# Reshaping a nanobody interface against ribose-5-phosphate isomerase

The starting design was a 123-residue nanobody directed at ribose-5-phosphate isomerase from Oceanirhabdus, whose sequence here may represent just one domain. All structures and changes in binding were computed, not measured.

Target sequence: MKLNYENVINTICHMKNIEREKLEEILKDRELKYLSLLILKKYNCLELEKIKGDFKINTKRTLKYNENKAEEKFLVNYNFREKYFHMDQEIIKKD

Starting nanobody: QVQLVESGGGLAQAGGSLRLSCAASGRTSSTSAMAWFRQPPGKEREFVAAGRRSDGRTYYADSVKGRFTISRDNAKNTVYLQMNSLKPEDTAVYYCAAVPLYVRTSSTELIYWGQGTQVTVSS

Residues are numbered sequentially along each chain, without an antibody numbering scheme.

The nanobody sat against a helical surface. Its framework residues F37 and F47 lay against target R81 and target L75 and V76, respectively. In CDR2, A50 and Y59 also met target L75, R57 rested on target N68, and R52 formed a salt bridge with target E71. CDR3 placed V99 and L101 against target F74, Y102 against target L38, K41 and K42, and L110 and I111 against target F85 and R81.

Each round made replacements in the parent, meaning the best nanobody so far, and was judged against it.

## Round 1: Y59G/T108Y

Predicted binding was far weaker with Y59G/T108Y, and the starting design remained the parent. Y59 in CDR2 had covered target E72 and L75, while T108 in CDR3 only grazed target F85 and Q89. The variant could not be placed reliably on the target. Glycine removes a packing surface and tyrosine adds bulk at the interface edge, so either might have been responsible.

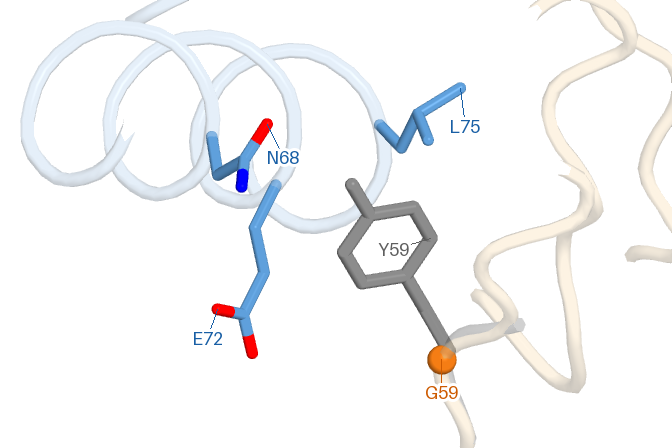
Y59G laid onto the parent's pose near target N68, E72 and L75, with the old side chain gray, the new one orange and target residues blue. In every panel, a dashed line is a polar contact in that particular model; the text counts only contacts that most of the models share.

## Round 2: R52Y/R57F

R52Y/R57F underperformed in silico and was dropped. In CDR2, R52 had paired with target E71 and hydrogen-bonded to target N68, despite lying near the like charge of target K64. R57 had leaned on target N68. The variant's docking was too uncertain to reveal new contacts. Aromatic rings cannot form a salt bridge, which offers a plausible explanation, although neither replacement was tested alone.

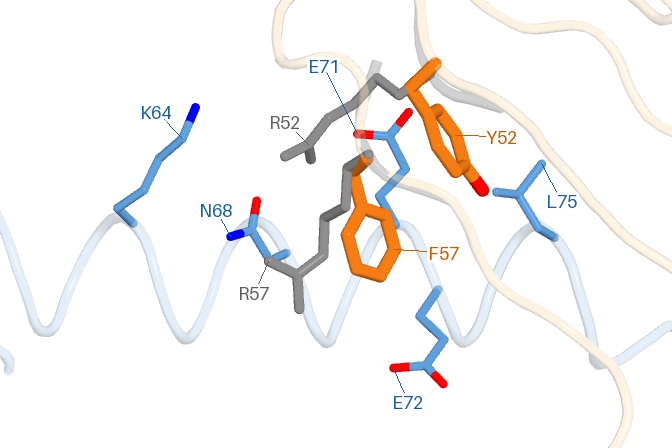
R52Y/R57F laid onto the parent's pose, with target K64, N68, E71, E72 and L75.

## Round 3: Y59I

Y59I outperformed the parent in silico and took its place. The tyrosine had reached both E72 and L75 on the target, whereas the shorter, branched isoleucine kept only E72. These contacts do not explain the gain, but they show that an aromatic ring was not essential at this CDR2 position.

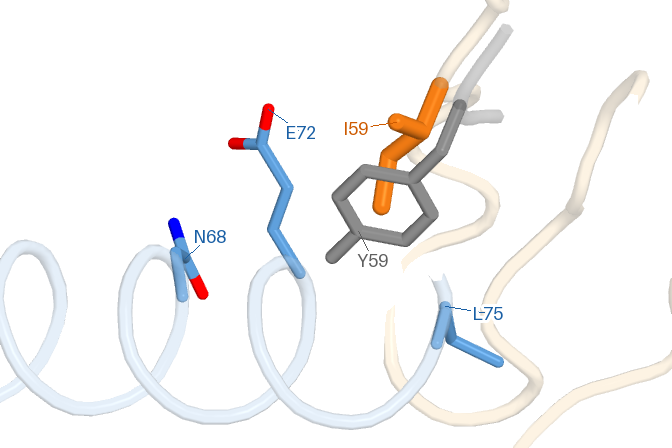
Y59I beside target N68, E72 and L75.

## Round 4: V103I/S106N

The CDR3 pair V103I/S106N was predicted to be harmful and was not kept. V103 had made a backbone hydrogen bond to target K42, which I103 merely brushed. Position 106 had no lasting target contact as serine or asparagine. Farther along the loop, L110 lost its contact with target R81. Since isoleucine has the same backbone groups as valine, the missing bond suggests a small change in how the loop sat.

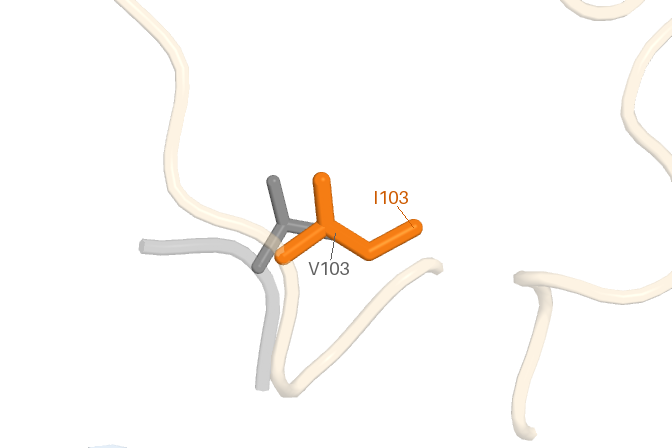
V103I, with no target residue near enough to be drawn.

## Round 5: A33I/S106P

With A33I/S106P, predicted binding was stronger, and both replacements joined Y59I in the new parent. In CDR1, A33 had grazed target L75, and the larger I33 lightly touched target E71 as well. Neither serine nor proline at CDR3 position 106 engaged the target steadily. Isoleucine may have filled spare room, or proline may have stiffened the loop in a useful shape, but their contributions were not separated.

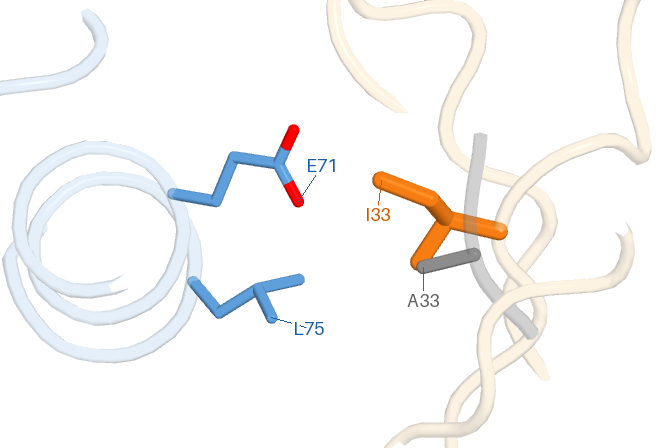
A33I next to target E71 and L75.

## Round 6: D55L/L110P

D55L/L110P weakened predicted binding, so the parent stayed. D55 in CDR2 had been in marginal contact with target K64, and L55 found no steady partner. In CDR3, L110 had spanned target R81 and F85, while proline reached only F85. The nanobody's R52 also lost its hydrogen bond to target N68. Removing a negative charge near the target lysine may have unsettled CDR2, though the shorter reach at 110 could also have contributed.

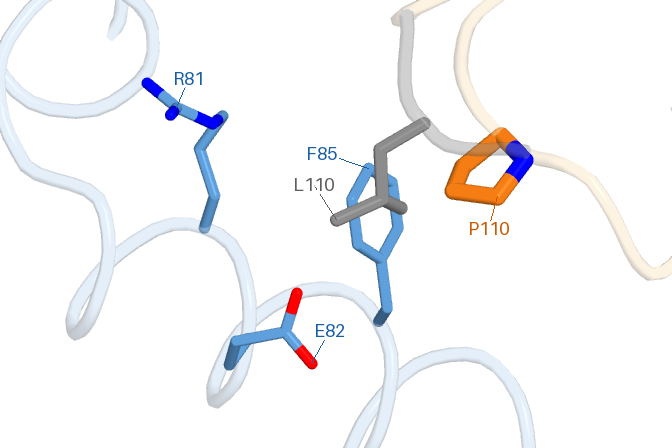
L110P with target R81, E82 and F85.

## Round 7: V99W/Y102H

V99W/Y102H underperformed by a wide margin in silico and was discarded. In CDR3, W99 kept the valine's contacts with target F74 and L75 and added target E71. Y102 had lain against target L38, K41, K42 and E71, hydrogen-bonding to E71, but histidine only touched and hydrogen-bonded to K41.

The whole pose moved. The nanobody's L110 and I111 gained target K42 and F74, respectively, while its L101 lost target L38 and F74 and the backbone bond to target Y84. A bulky tryptophan and a smaller ring at 102 may both have disturbed the fit.

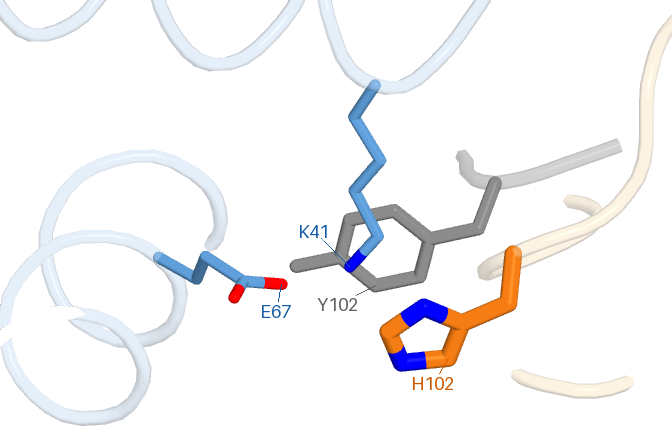
Y102H near target K41 and E67, with the parent laid onto the new pose.

## Round 8: L101Y

On its own, L101Y was predicted to be very harmful and was not carried forward. The CDR3 leucine had nestled among target L38, E71, F74 and Y84, with a backbone hydrogen bond to Y84. Tyrosine retained L38 and E71 and hydrogen-bonded to E71, but gave up both aromatic partners. Its neighbors suffered too: V99 lost target L75, and Y102 lost target L38 and K42. The ring seemed too large for this site, and its new bond did not compensate.

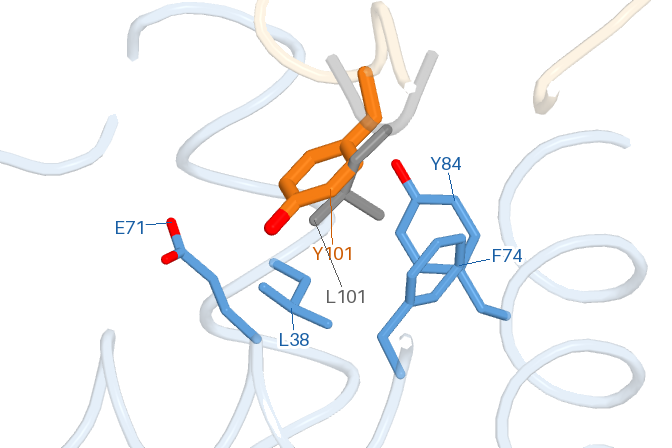
L101Y among target L38, E71, F74 and Y84.

## Round 9: L110P/I111L

L110P/I111L was predicted to be harmless but offered no advantage, and the parent was retained. P110 again kept target F85 and let go of target R81. L111 preserved the isoleucine's contact with R81 and also reached target F74. This end of CDR3 appeared to accept different nonpolar shapes. The result also pointed toward D55L as the liability in round 6, unless I111L was offsetting a cost of the proline.

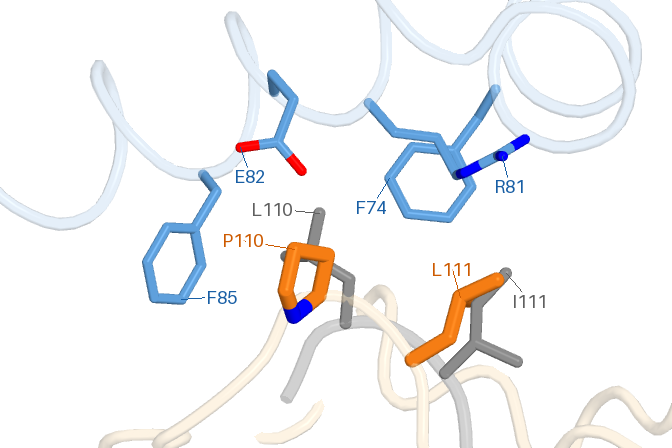
L110P/I111L alongside target F74, R81, E82 and F85.

## Round 10: Y102Q

Predicted binding fell with Y102Q, which was set aside. Glutamine preserved the tyrosine's hydrogen bond to target E71 and still lay against target K41, but no longer packed against target L38, K42 or E71. The backbone bonds from L101 to target Y84 and from V103 to target K42 also disappeared. The hydrogen bond to E71 was therefore not enough. The broad ring, which can rest on leucine and the hydrocarbon stems of lysines, probably helped seat the loop.

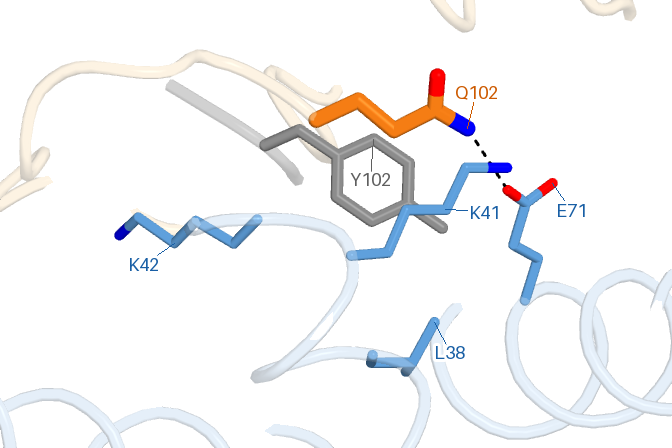
Y102Q with target L38, K41, K42 and E71.

## Round 11: L101I/Y102Q

The combination L101I/Y102Q gave much weaker predicted binding and was rejected. I101 held target L38 and F74 but lost target E71 and Y84, including the backbone bond. Q102 touched only target K41, this time without bonding to target E71, and V103 lost its backbone bond to target K42. The drop exceeded that of Y102Q alone, suggesting that the loop coped poorly with a reshaped 101 once the neighboring ring was gone.

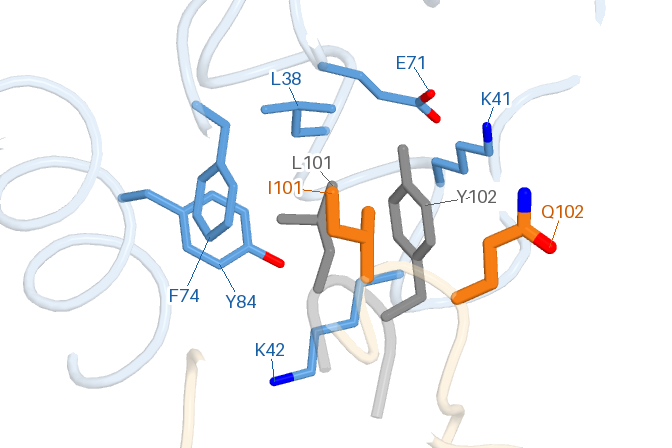
L101I/Y102Q amid target L38, K41, K42, E71, F74 and Y84.

## Round 12: L101F/R104D

L101F/R104D underperformed in silico, leaving the parent in place. Phenylalanine kept the leucine's packing partners, added target K41, and traded the backbone bond to target Y84 for one to the backbone of target K42. I111 gained target F74, but V99 lost target L75 and Y102 lost target L38 and K42, just as with L101Y.

R104 in CDR3 had rested on target Y43 and formed a salt bridge with target D95, whereas aspartate made no lasting contact. Both crowding at 101 and charge reversal at 104 were plausible costs.

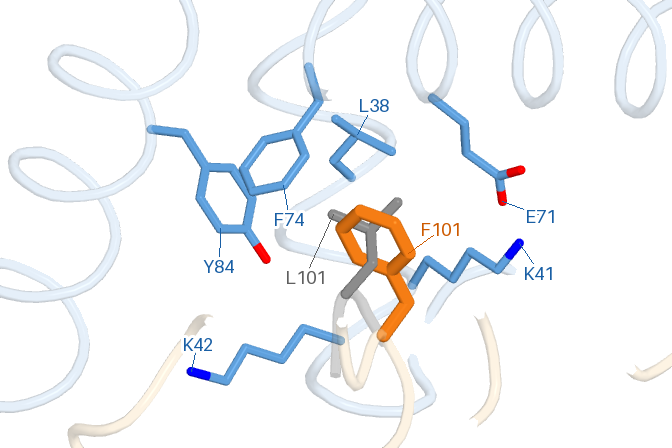
L101F with target L38, K41, K42, E71, F74 and Y84, with the parent laid onto the new pose.

## Round 13: R57L/Y102N

R57L/Y102N was predicted to be harmful and went no further. The leucine only skimmed target N68, where arginine had packed. Asparagine hydrogen-bonded to target K41 but reproduced none of the tyrosine's packing. L101 lost target L38 and its backbone bond to target Y84, and V103 lost its bond to target K42. This echoed the other smaller polar residues at 102, although R57L may have shared the blame.

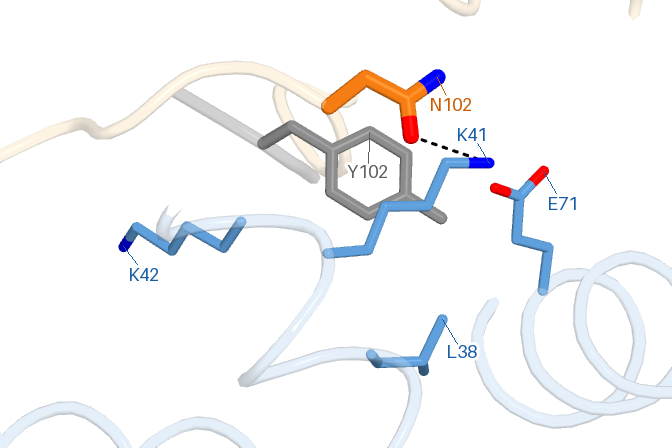
Y102N near target L38, K41, K42 and E71.

## Round 14: L101F/S107D

Predicted binding was weaker for L101F/S107D, and neither replacement was kept. CDR3 position 107 stayed clear of steady target contact before and after. F101 met target L38, E71 and F74 but lost target Y84 and its backbone bond. Once more, I111 gained target F74 while V99 lost target L75 and Y102 lost target L38 and K42. Those losses accompanied every aromatic residue tried at 101, making ring bulk the likelier cause.

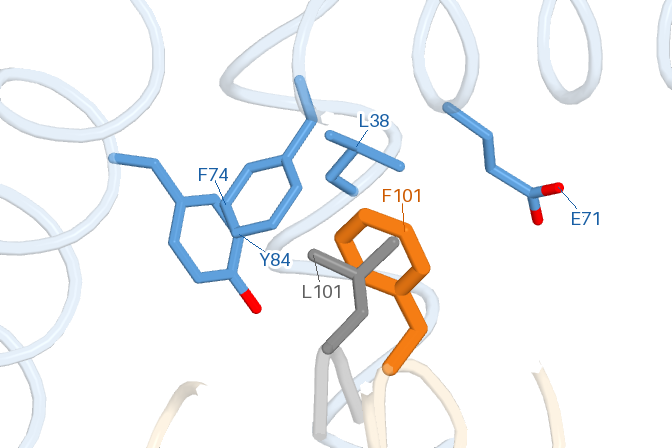
L101F against target L38, E71, F74 and Y84.

## Round 15: L101I

L101I alone left predicted binding about the same, and the parent kept its leucine. Isoleucine packed against target L38 and F74 and maintained the backbone bond to target Y84, though it gave up packing with target E71 and Y84. A nonpolar side chain of the same size apparently sufficed while Y102 was present, in contrast to round 11.

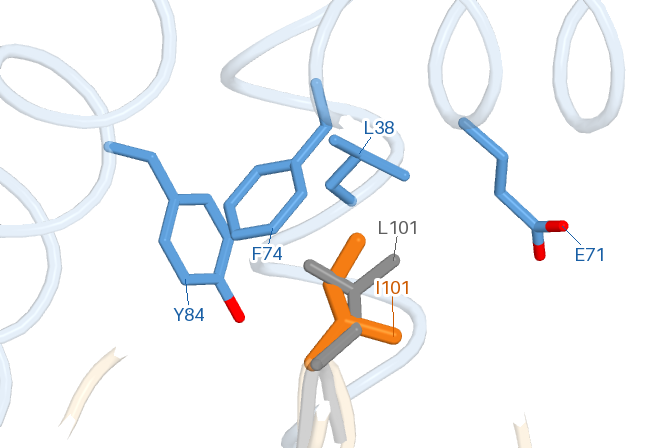
L101I surrounded by target L38, E71, F74 and Y84.

## Round 16: V99T/L101I

V99T/L101I underperformed the parent in silico and was not adopted. T99 retained target F74 but lost target L75. I101 lay against target L38, F74 and Y84 with its backbone bond intact, and R52 gained packing against target E71. Because L101I alone had been neutral, V99T was the probable cause. Threonine resembles valine in shape but puts a hydroxyl in place of a methyl group, a poor match for this hydrophobic patch.

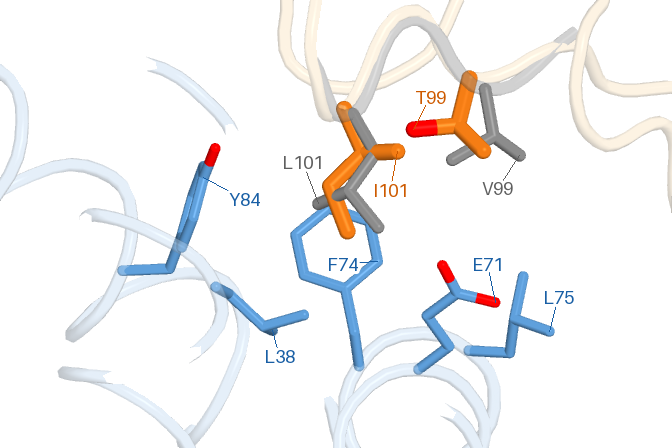
V99T/L101I with target L38, E71, F74, L75 and Y84.

## Round 17: L101D

L101D made predicted binding far weaker and was discarded. Aspartate held none of the leucine's contacts with target L38, E71, F74 or Y84. V99 also lost target L75, and Y102 lost target L38 and K41. New packing of I33 and R52 against target E71 did not make up for this. A carboxylate is costly to bury among nonpolar groups, and target E71 may have repelled it as well.

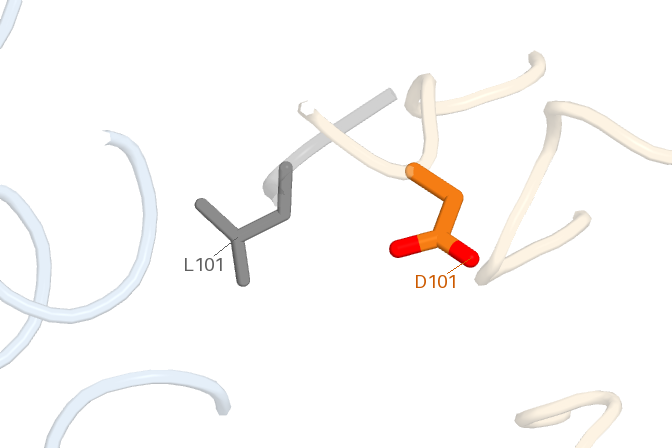
L101D with the parent laid onto the new pose and no target residue close enough to show.

## Round 18: I59Y/T108V

I59Y/T108V outperformed in silico and became the parent. The restored Y59 covered target E72 and L75 and now also hydrogen-bonded to target E71, against which R52 gained packing. T108 had rested on target F85, but valine made no steady contact.

The added CDR2 contacts might explain the gain, yet isoleucine had beaten tyrosine in round 3. The preference at 59 may have depended on the replacements made since, or V108 may have helped indirectly.

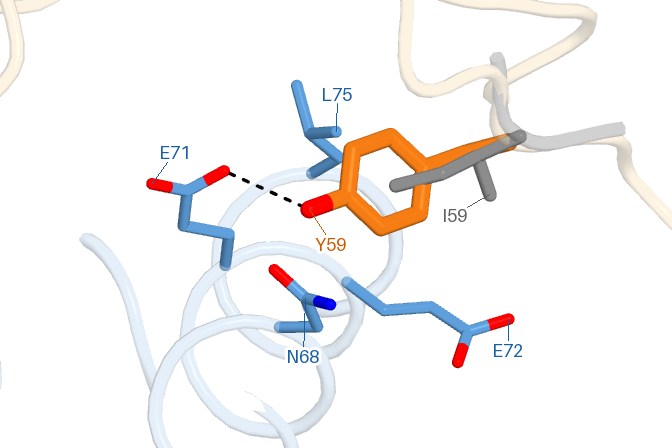
I59Y beside target N68, E71, E72 and L75.

## Round 19: E109P/L110P

E109P/L110P was predicted to be essentially neutral, so the parent stood. Position 109 had no steady target contact as glutamate or proline. P110 kept target F85, but both it and I111 lost target R81. This stretch of CDR3 apparently tolerated adjacent prolines, and its packing against R81 seemed dispensable.

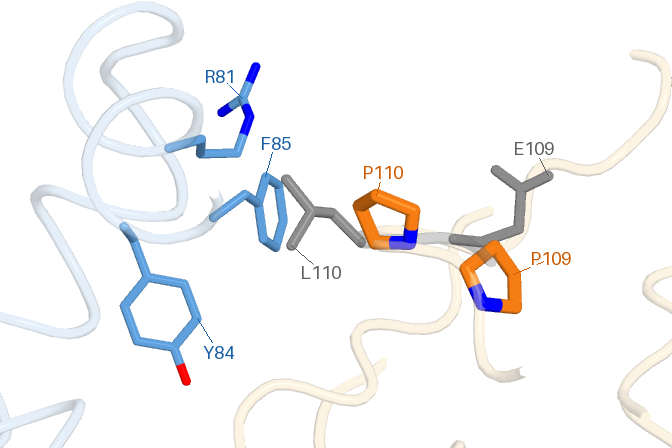
E109P/L110P near target R81, Y84 and F85.

## The resulting design

The best design came from round 18. It differed from the start by A33I/S106P/T108V, with position 59 back to tyrosine. Its predicted binding was far stronger than the starting design's, and its interface was modelled with confidence.

Final nanobody: QVQLVESGGGLAQAGGSLRLSCAASGRTSSTSIMAWFRQPPGKEREFVAAGRRSDGRTYYADSVKGRFTISRDNAKNTVYLQMNSLKPEDTAVYYCAAVPLYVRTPSVELIYWGQGTQVTVSS

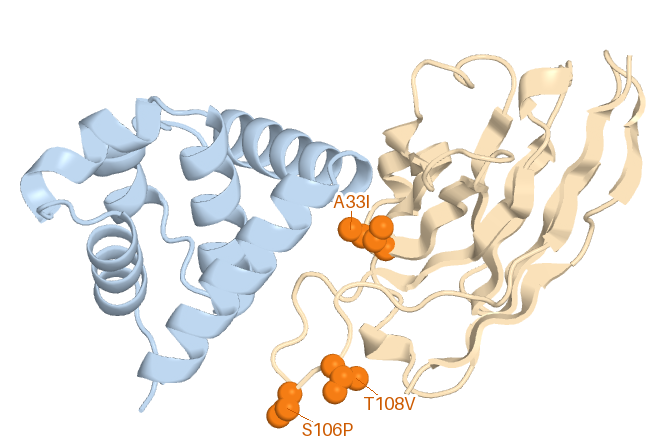
The final complex, with the target pale blue, the nanobody pale orange and side chains that differ from the start as orange spheres.

## What this target wants from a binder

The predictions favored preserving the center of CDR3. Position 101 called for a medium-sized aliphatic residue, leucine or isoleucine, against target L38 and F74, with its backbone bonded to target Y84. Position 102 did best as tyrosine, spreading over target L38, K41 and K42 while hydrogen-bonding to target E71. Position 99 suited a small nonpolar valine beside target F74.

Around that core, the favored design covered target L75 with F47, A50 and Y59, although isoleucine also served at 59. It kept R52 paired with target E71, R57 on target N68 and R104 against target K42 and Y43, but these arginines were only tested in paired replacements. Positions 109 to 111 were more forgiving, with a nonpolar residue at 110 resting on target F85.

The predictions argued against aromatic bulk or negative charge at 101, smaller polar residues at 102 and, less directly, threonine or tryptophan at 99. A new hydrogen bond did not repay lost packing in this core. The replacements that lasted, I33, P106 and V108, had little direct contact with the target, so the modelled route to stronger binding was to keep the core and adjust its surroundings.